# Designing a minibinder for a beetle ERAP1-like protein

The target is an ERAP1-like C-terminal domain-containing protein from the beetle Callosobruchus maculatus. The sequence used here may be a single domain of it.

Target sequence: MEELRLIISNYEYSGLYDNFILKLVKPMFHDLGTEQRPYDTQNEKLLRLHVVTAACRLRYGRCITWAREQYYQWMHEIDPDTRNPISIDYRFIAQCTAIRAGGPYEWDFLWNRTLSEKISPVDLQTAYLSLG

The starting design is a 78-residue minibinder: MDFRKMTLEELVEYLARFSGERFRRLVEEVYRENPGASPAELARRIHEAAARNPNIEAWQVELIEEIAEELEAAEAEQ

The site on the target is mostly helical, taking in Lys26, Gly61, Arg62, Ile64, Thr65, Trp66, Arg68, Glu69, Tyr72 and Ala101, with Arg59 and Tyr60 in a loop. Each trial makes one or two replacements in the best design so far and is compared with it. All structures and changes in binding here are computed, not measured.

## The binder's scaffold

The first trial combines Ala40Gly in helix 3 with Ile56Leu in a loop, where neither original residue steadily touches the target. Is predicted binding lower or higher? Higher, and both replacements are carried forward. The new residues make no steady contact either, so the interface doesn't explain the gain.

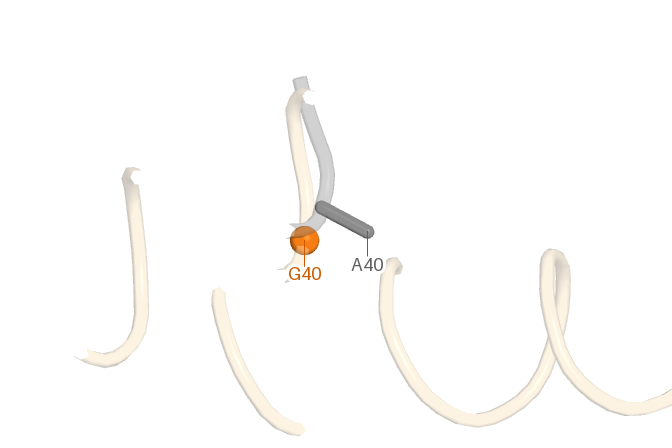
Ala40Gly, with the old side chain in gray and the new in orange; target residues, blue in the close-ups, are too distant to appear here. Each close-up shows one of several predicted models, with close polar atoms joined by dashes; the text goes by what most predictions agree on, which may be fewer bonds.

How does Phe23Met, at a helix 2 position with no lasting target contact, affect affinity? Predicted affinity increases, and Met23 stays. It makes no lasting contact itself, but the binder's Arg17 gains a hydrogen bond to the target's Tyr72, while its Glu21 comes near the target's like-charged Glu106. The flexible methionine may let the helices settle differently.

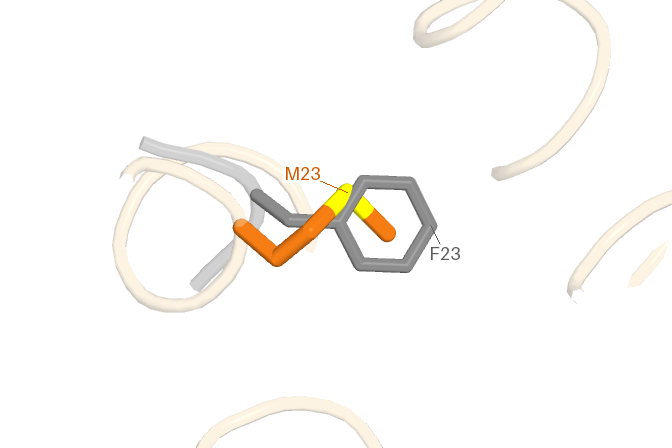
Phe23Met, with no target residue near enough to draw.

## Helix 4 and the target's Arg62

The binder's Glu66 forms a salt bridge with the target's Arg62, and both rests against and hydrogen bonds to its Tyr60. Is Glu66Gln worth synthesizing for tighter binding? No, it is predicted to bind far worse. Glutamine keeps the hydrogen bond and still touches Arg62, but cannot form the salt bridge. Since the side chains are nearly the same size, the lost negative charge is the likely cause.

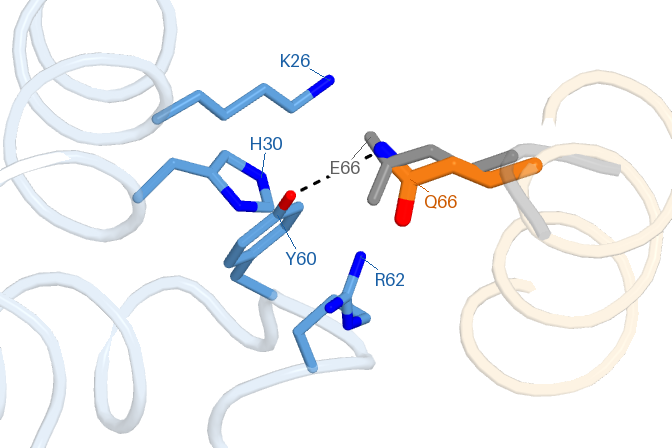
Glu66Gln beside the target's Lys26, His30, Tyr60 and Arg62.

## Helix 1 and the binder's loops

In helix 1, Ser19 only grazes the target's Thr65, while the binder's Leu56 has no steady partner. Could Ser19Thr with Leu56Ile boost binding? No, the pair reduces predicted binding. Thr19 still grazes Thr65, and the binder's Tyr14 even gains a hydrogen bond and packing with the target's Glu69, so the contacts don't account for the loss.

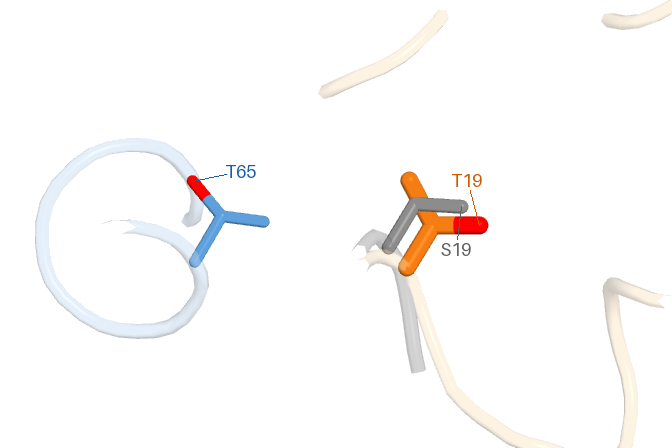
Ser19Thr beside the target's Thr65.

The binder's Phe3, in the opening loop, leans on the target's Arg62. Its Phe18 lies across the target's Thr65, Arg68, Glu69 and Tyr72, with a backbone hydrogen bond to Arg68. Can Phe3Leu with Phe18His be regarded as beneficial? No, it is predicted to be highly detrimental, and the binder can no longer be placed reliably. Leucine lacks a flat ring and histidine is smaller and more polar, so either could weaken the packing.

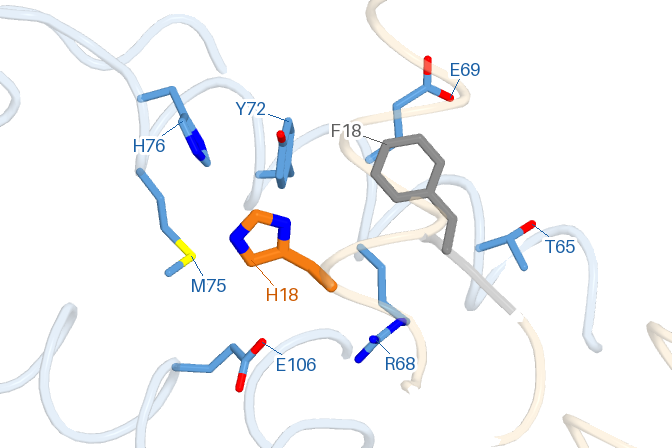
Phe18His laid onto the earlier design's pose, near target residues including Thr65, Arg68, Glu69 and Tyr72.

The binder's Met1 brushes the target's Arg62 and Glu69, and its Tyr14 sits against the target's Thr65 and hydrogen bonds to it. What is the predicted effect of Met1Leu with Tyr14Leu? Negative, and strongly so. No dependable bound arrangement emerges. Losing tyrosine's ring and hydroxyl seems the likelier cause, though the trial doesn't separate the replacements.

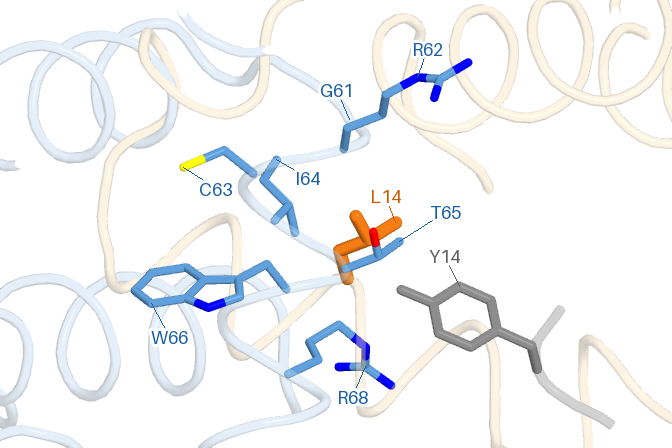
Tyr14Leu laid onto the earlier design's pose, near target residues including Gly61, Arg62, Thr65 and Trp66.

## The target surface from Arg59 to Tyr72

Trp59, in the binder's helix 4, covers the target's Gly61 and Ile64. Is modelled binding lower or higher after Trp59Asn? Much lower. Asparagine hydrogen bonds to the backbone of the target's Arg59, but the binder loses Phe3's packing on Arg62 and Tyr14's hydrogen bond to Thr65. A glycine leaves room on a helix for a broad ring, and a small polar side chain probably cannot fill that space.

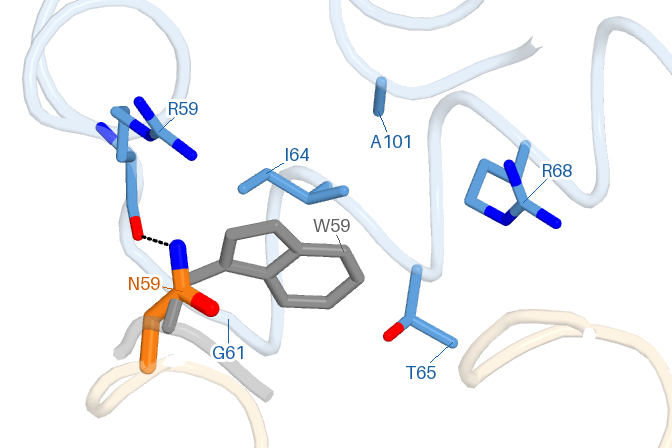
Trp59Asn with the target's Arg59, Gly61, Ile64, Thr65, Arg68 and Ala101.

The target's Arg62 meets both the binder's Phe3, through packing, and its Glu70, through a salt bridge from helix 4. What do Phe3Asp and Glu70Val together do to affinity? Predicted affinity falls sharply, leaving no trustworthy pose. An aspartate might seem a good partner for arginine, but it apparently cannot make up for removing both the ring and the existing salt bridge.

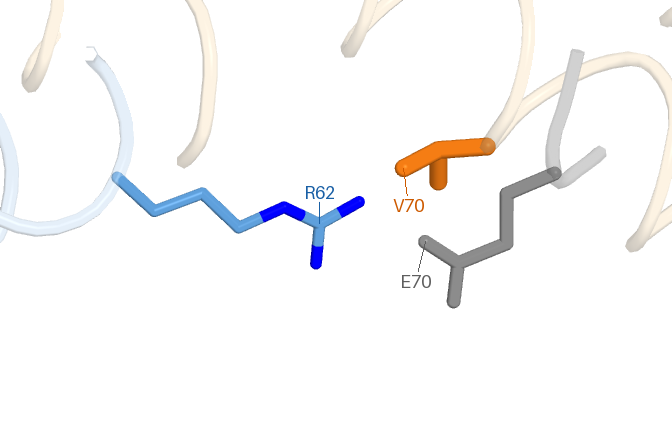
Glu70Val laid onto the earlier design's pose, beside the target's Arg62.

The binder's Phe18 spans the target patch from Thr65 to Tyr72, and its Ser19 just reaches Thr65. Is a variant with Phe18Asn and Ser19Ile worth making? No, it is expected to bind far worse, and its position on the target is uncertain. A hydrophobic side chain one position along seems no substitute for the ring, though isoleucine may also do harm itself.

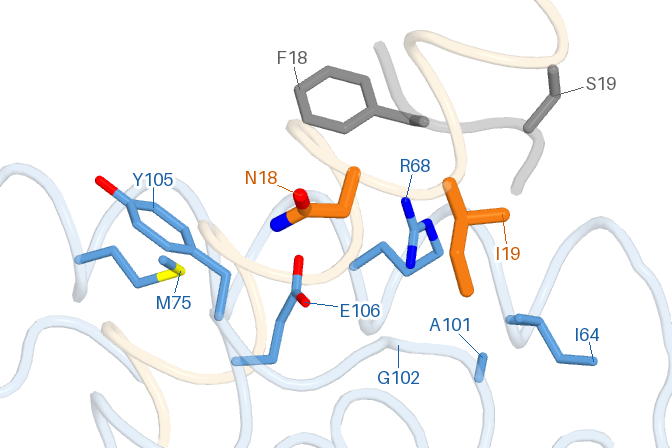
Phe18Asn and Ser19Ile laid onto the earlier design's pose, near target residues including Ile64, Arg68, Met75 and Ala101.

Could Trp59Leu, which swaps the ring over the target's Gly61 and Ile64 for a branched hydrocarbon, boost binding? No, computed binding drops steeply, with no reliable placement of the binder. Being hydrophobic is apparently not enough here, and size and shape probably matter too.

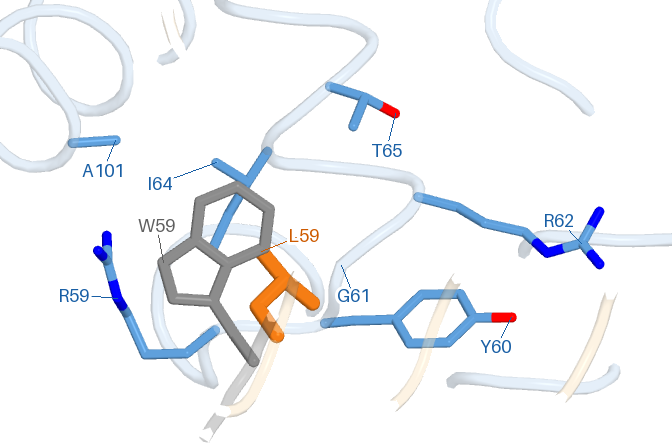
Trp59Leu laid onto the earlier design's pose, near target residues including Arg59, Gly61 and Ile64.

The binder's Phe3 presses on the target's Arg62, which its Ile67 in helix 4 only skims. Does Phe3Val with Ile67Ala help engage the target? No, the prediction is detrimental. Both new residues hardly reach Arg62, although the binder's Leu63 gains contact with the target's Thr65. The smaller side chains plausibly leave the arginine less well enclosed.

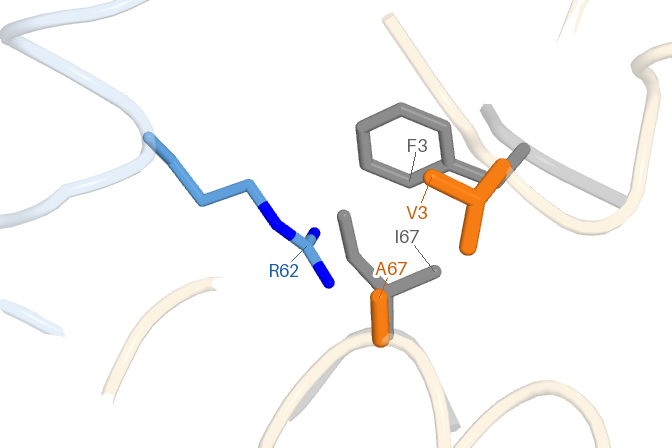
Phe3Val and Ile67Ala around the target's Arg62.

Arg17, in the binder's helix 1, lies against the target's Tyr72 and hydrogen bonds to it. What is the predicted effect of Arg17Val? Neutral, so the best design so far keeps arginine. Valine still contacts Tyr72 and makes a backbone hydrogen bond to the target's Arg68, while the binder's Tyr14 adds packing and a hydrogen bond with the target's Glu69. These may offset the lost bond, or that bond may matter little.

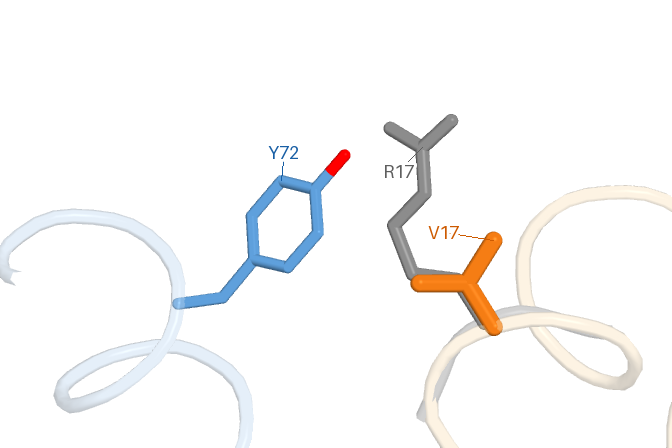
Arg17Val beside the target's Tyr72.

Trp59Ala cuts the side chain covering the target's Gly61 and Ile64 down to a methyl group. Does predicted binding go down or up? Far down, and no convincing complex forms. Alanine favors helices, so the loss more likely reflects missing contact surface than a disrupted helix 4.

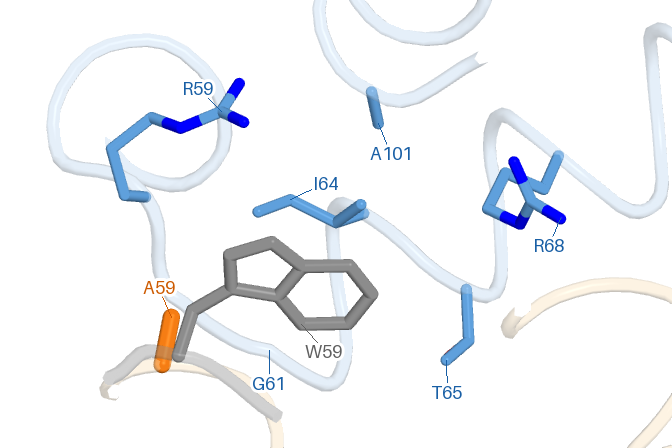
Trp59Ala laid onto the earlier design's pose, near target residues including Gly61, Ile64 and Thr65.

Trp59Tyr offers the target's Gly61 and Ile64 a different aromatic ring, and comes with Arg22Glu at a helix 2 position lacking steady target contact. How does affinity respond? It is predicted to decrease greatly. Tyrosine sits against the target's Arg59, Gly61 and Ile64, Glu22 finds no steady partner, and the binder's Glu21 is no longer close to the target's Glu106. These contacts don't explain the drop. The smaller ring may fit less well, or the charge reversal may contribute.

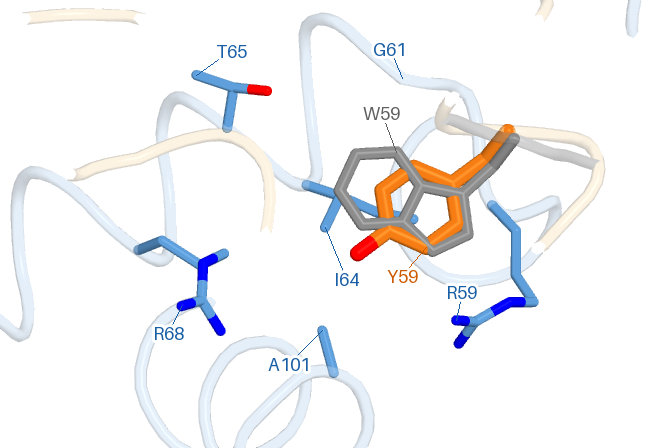
Trp59Tyr with the target's Arg59, Gly61, Ile64, Thr65, Arg68 and Ala101.

## The contact face and its surroundings

Neither Arg24 in the binder's helix 2 nor Glu62 in its helix 4 steadily touches the target. Is Arg24Gly with Glu62Asp worth synthesizing? Probably yes: predicted binding improves, and this becomes the best design so far. Neither new residue makes steady contact. The binder's Trp59 loses its contact with the target's Gly61, and its Glu21 is no longer near the target's Glu106. Less repulsion might help, but the same separation accompanies a large loss in the previous trial, so the cause remains unclear.

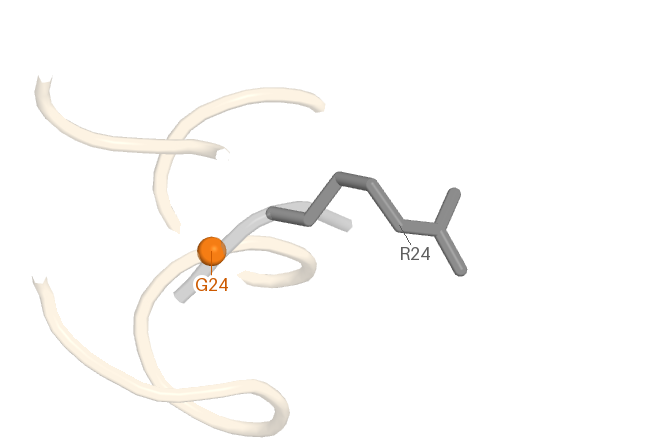
Arg24Gly, with no target residue near enough to draw.

The binder's Phe18 still covers the target's Thr65, Arg68, Glu69 and Tyr72, and its Leu63 rests on the target's Gly61 and Arg62. Could Phe18Ile with Leu63Met strengthen binding? No, modelled binding is much weaker. Ile18 keeps the backbone hydrogen bond to Arg68 but lies against only Thr65 and Glu69, and Met63 against only Gly61.

The binder's Tyr14 also lets go of Thr65, and its Arg17 of Tyr72. A salt bridge from its Glu57 to the target's Arg59 and contact between its Trp59 and the target's Ala101 do not compensate. Helix 1 seems to lose its seating, though either replacement could be responsible.

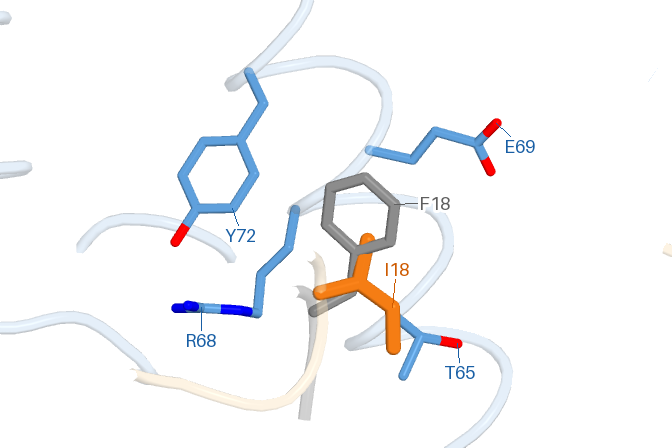
Phe18Ile with the target's Thr65, Arg68, Glu69 and Tyr72.

The binder's Leu56, in a loop, and Ala73, in helix 4, have no lasting target contact. Can Leu56Pro with Ala73Glu be counted as beneficial? No, it is predicted to be detrimental. The new residues also stay off the target, so contacts offer no explanation, although proline could constrain the loop leading into helix 4.

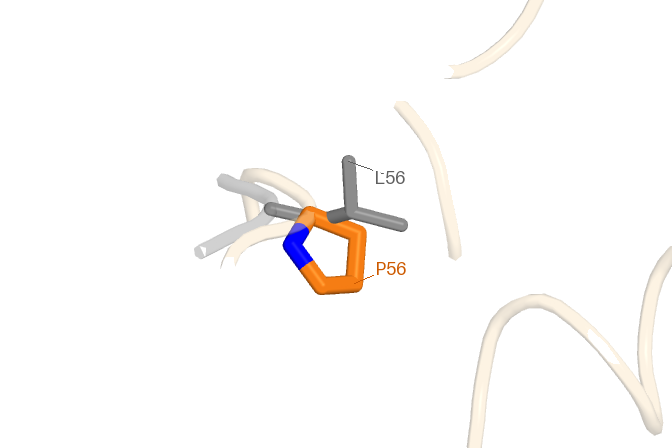
Leu56Pro, with no target residue near enough to draw.

## The whole interface

The best design overall carries Phe23Met, Arg24Gly, Ala40Gly, Ile56Leu and Glu62Asp. It is predicted to bind far better than the start, with a confidently modelled interface.

Final sequence: MDFRKMTLEELVEYLARFSGERMGRLVEEVYRENPGASPGELARRIHEAAARNPNLEAWQVDLIEEIAEELEAAEAEQ

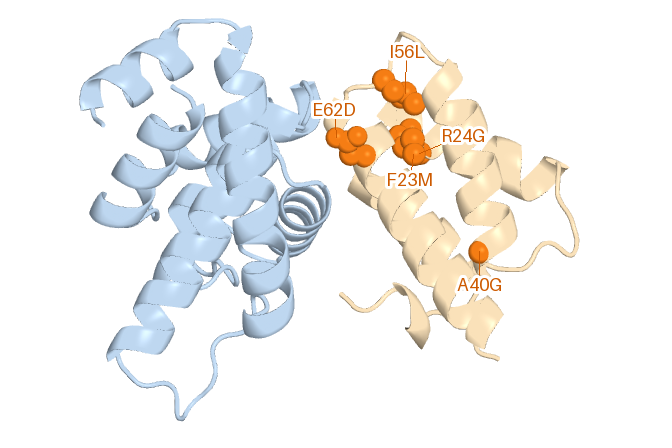
The final complex, with the target in pale blue, the binder in pale orange and the side chains that differ from the start as orange spheres.

None of the retained replacements steadily touches the target, so they probably act indirectly. The predictions favor adjusting the scaffold while preserving the main contact residues.

Around the target's Arg62, they favor negative charge backed by hydrophobic packing. The clearest case is the binder's Glu66, which ends up bridging the target's Lys26 and Arg62 and hydrogen bonding to its Tyr60. Even glutamine falls well short there. The binder's Glu70 adds a salt bridge to Arg62 while Phe3 and Leu63 flank it, though these three are only changed alongside other positions.

The predictions also favor large aromatic rings. Binder position 59, finally resting on the target's Arg59 and Ile64, does best with tryptophan: asparagine, leucine and alanine each fare far worse, as does tyrosine when paired with Arg22Glu. Paired replacements likewise support keeping the binder's Tyr14 against the target's Thr65 and its Phe18 across Thr65, Arg68, Glu69 and Tyr72. Binder position 17 is more forgiving, accepting arginine or valine against Tyr72. On this computed evidence, the changes to avoid are shrinking the interface rings, trading them for small polar groups, and neutralizing the acids that face the target's Arg62.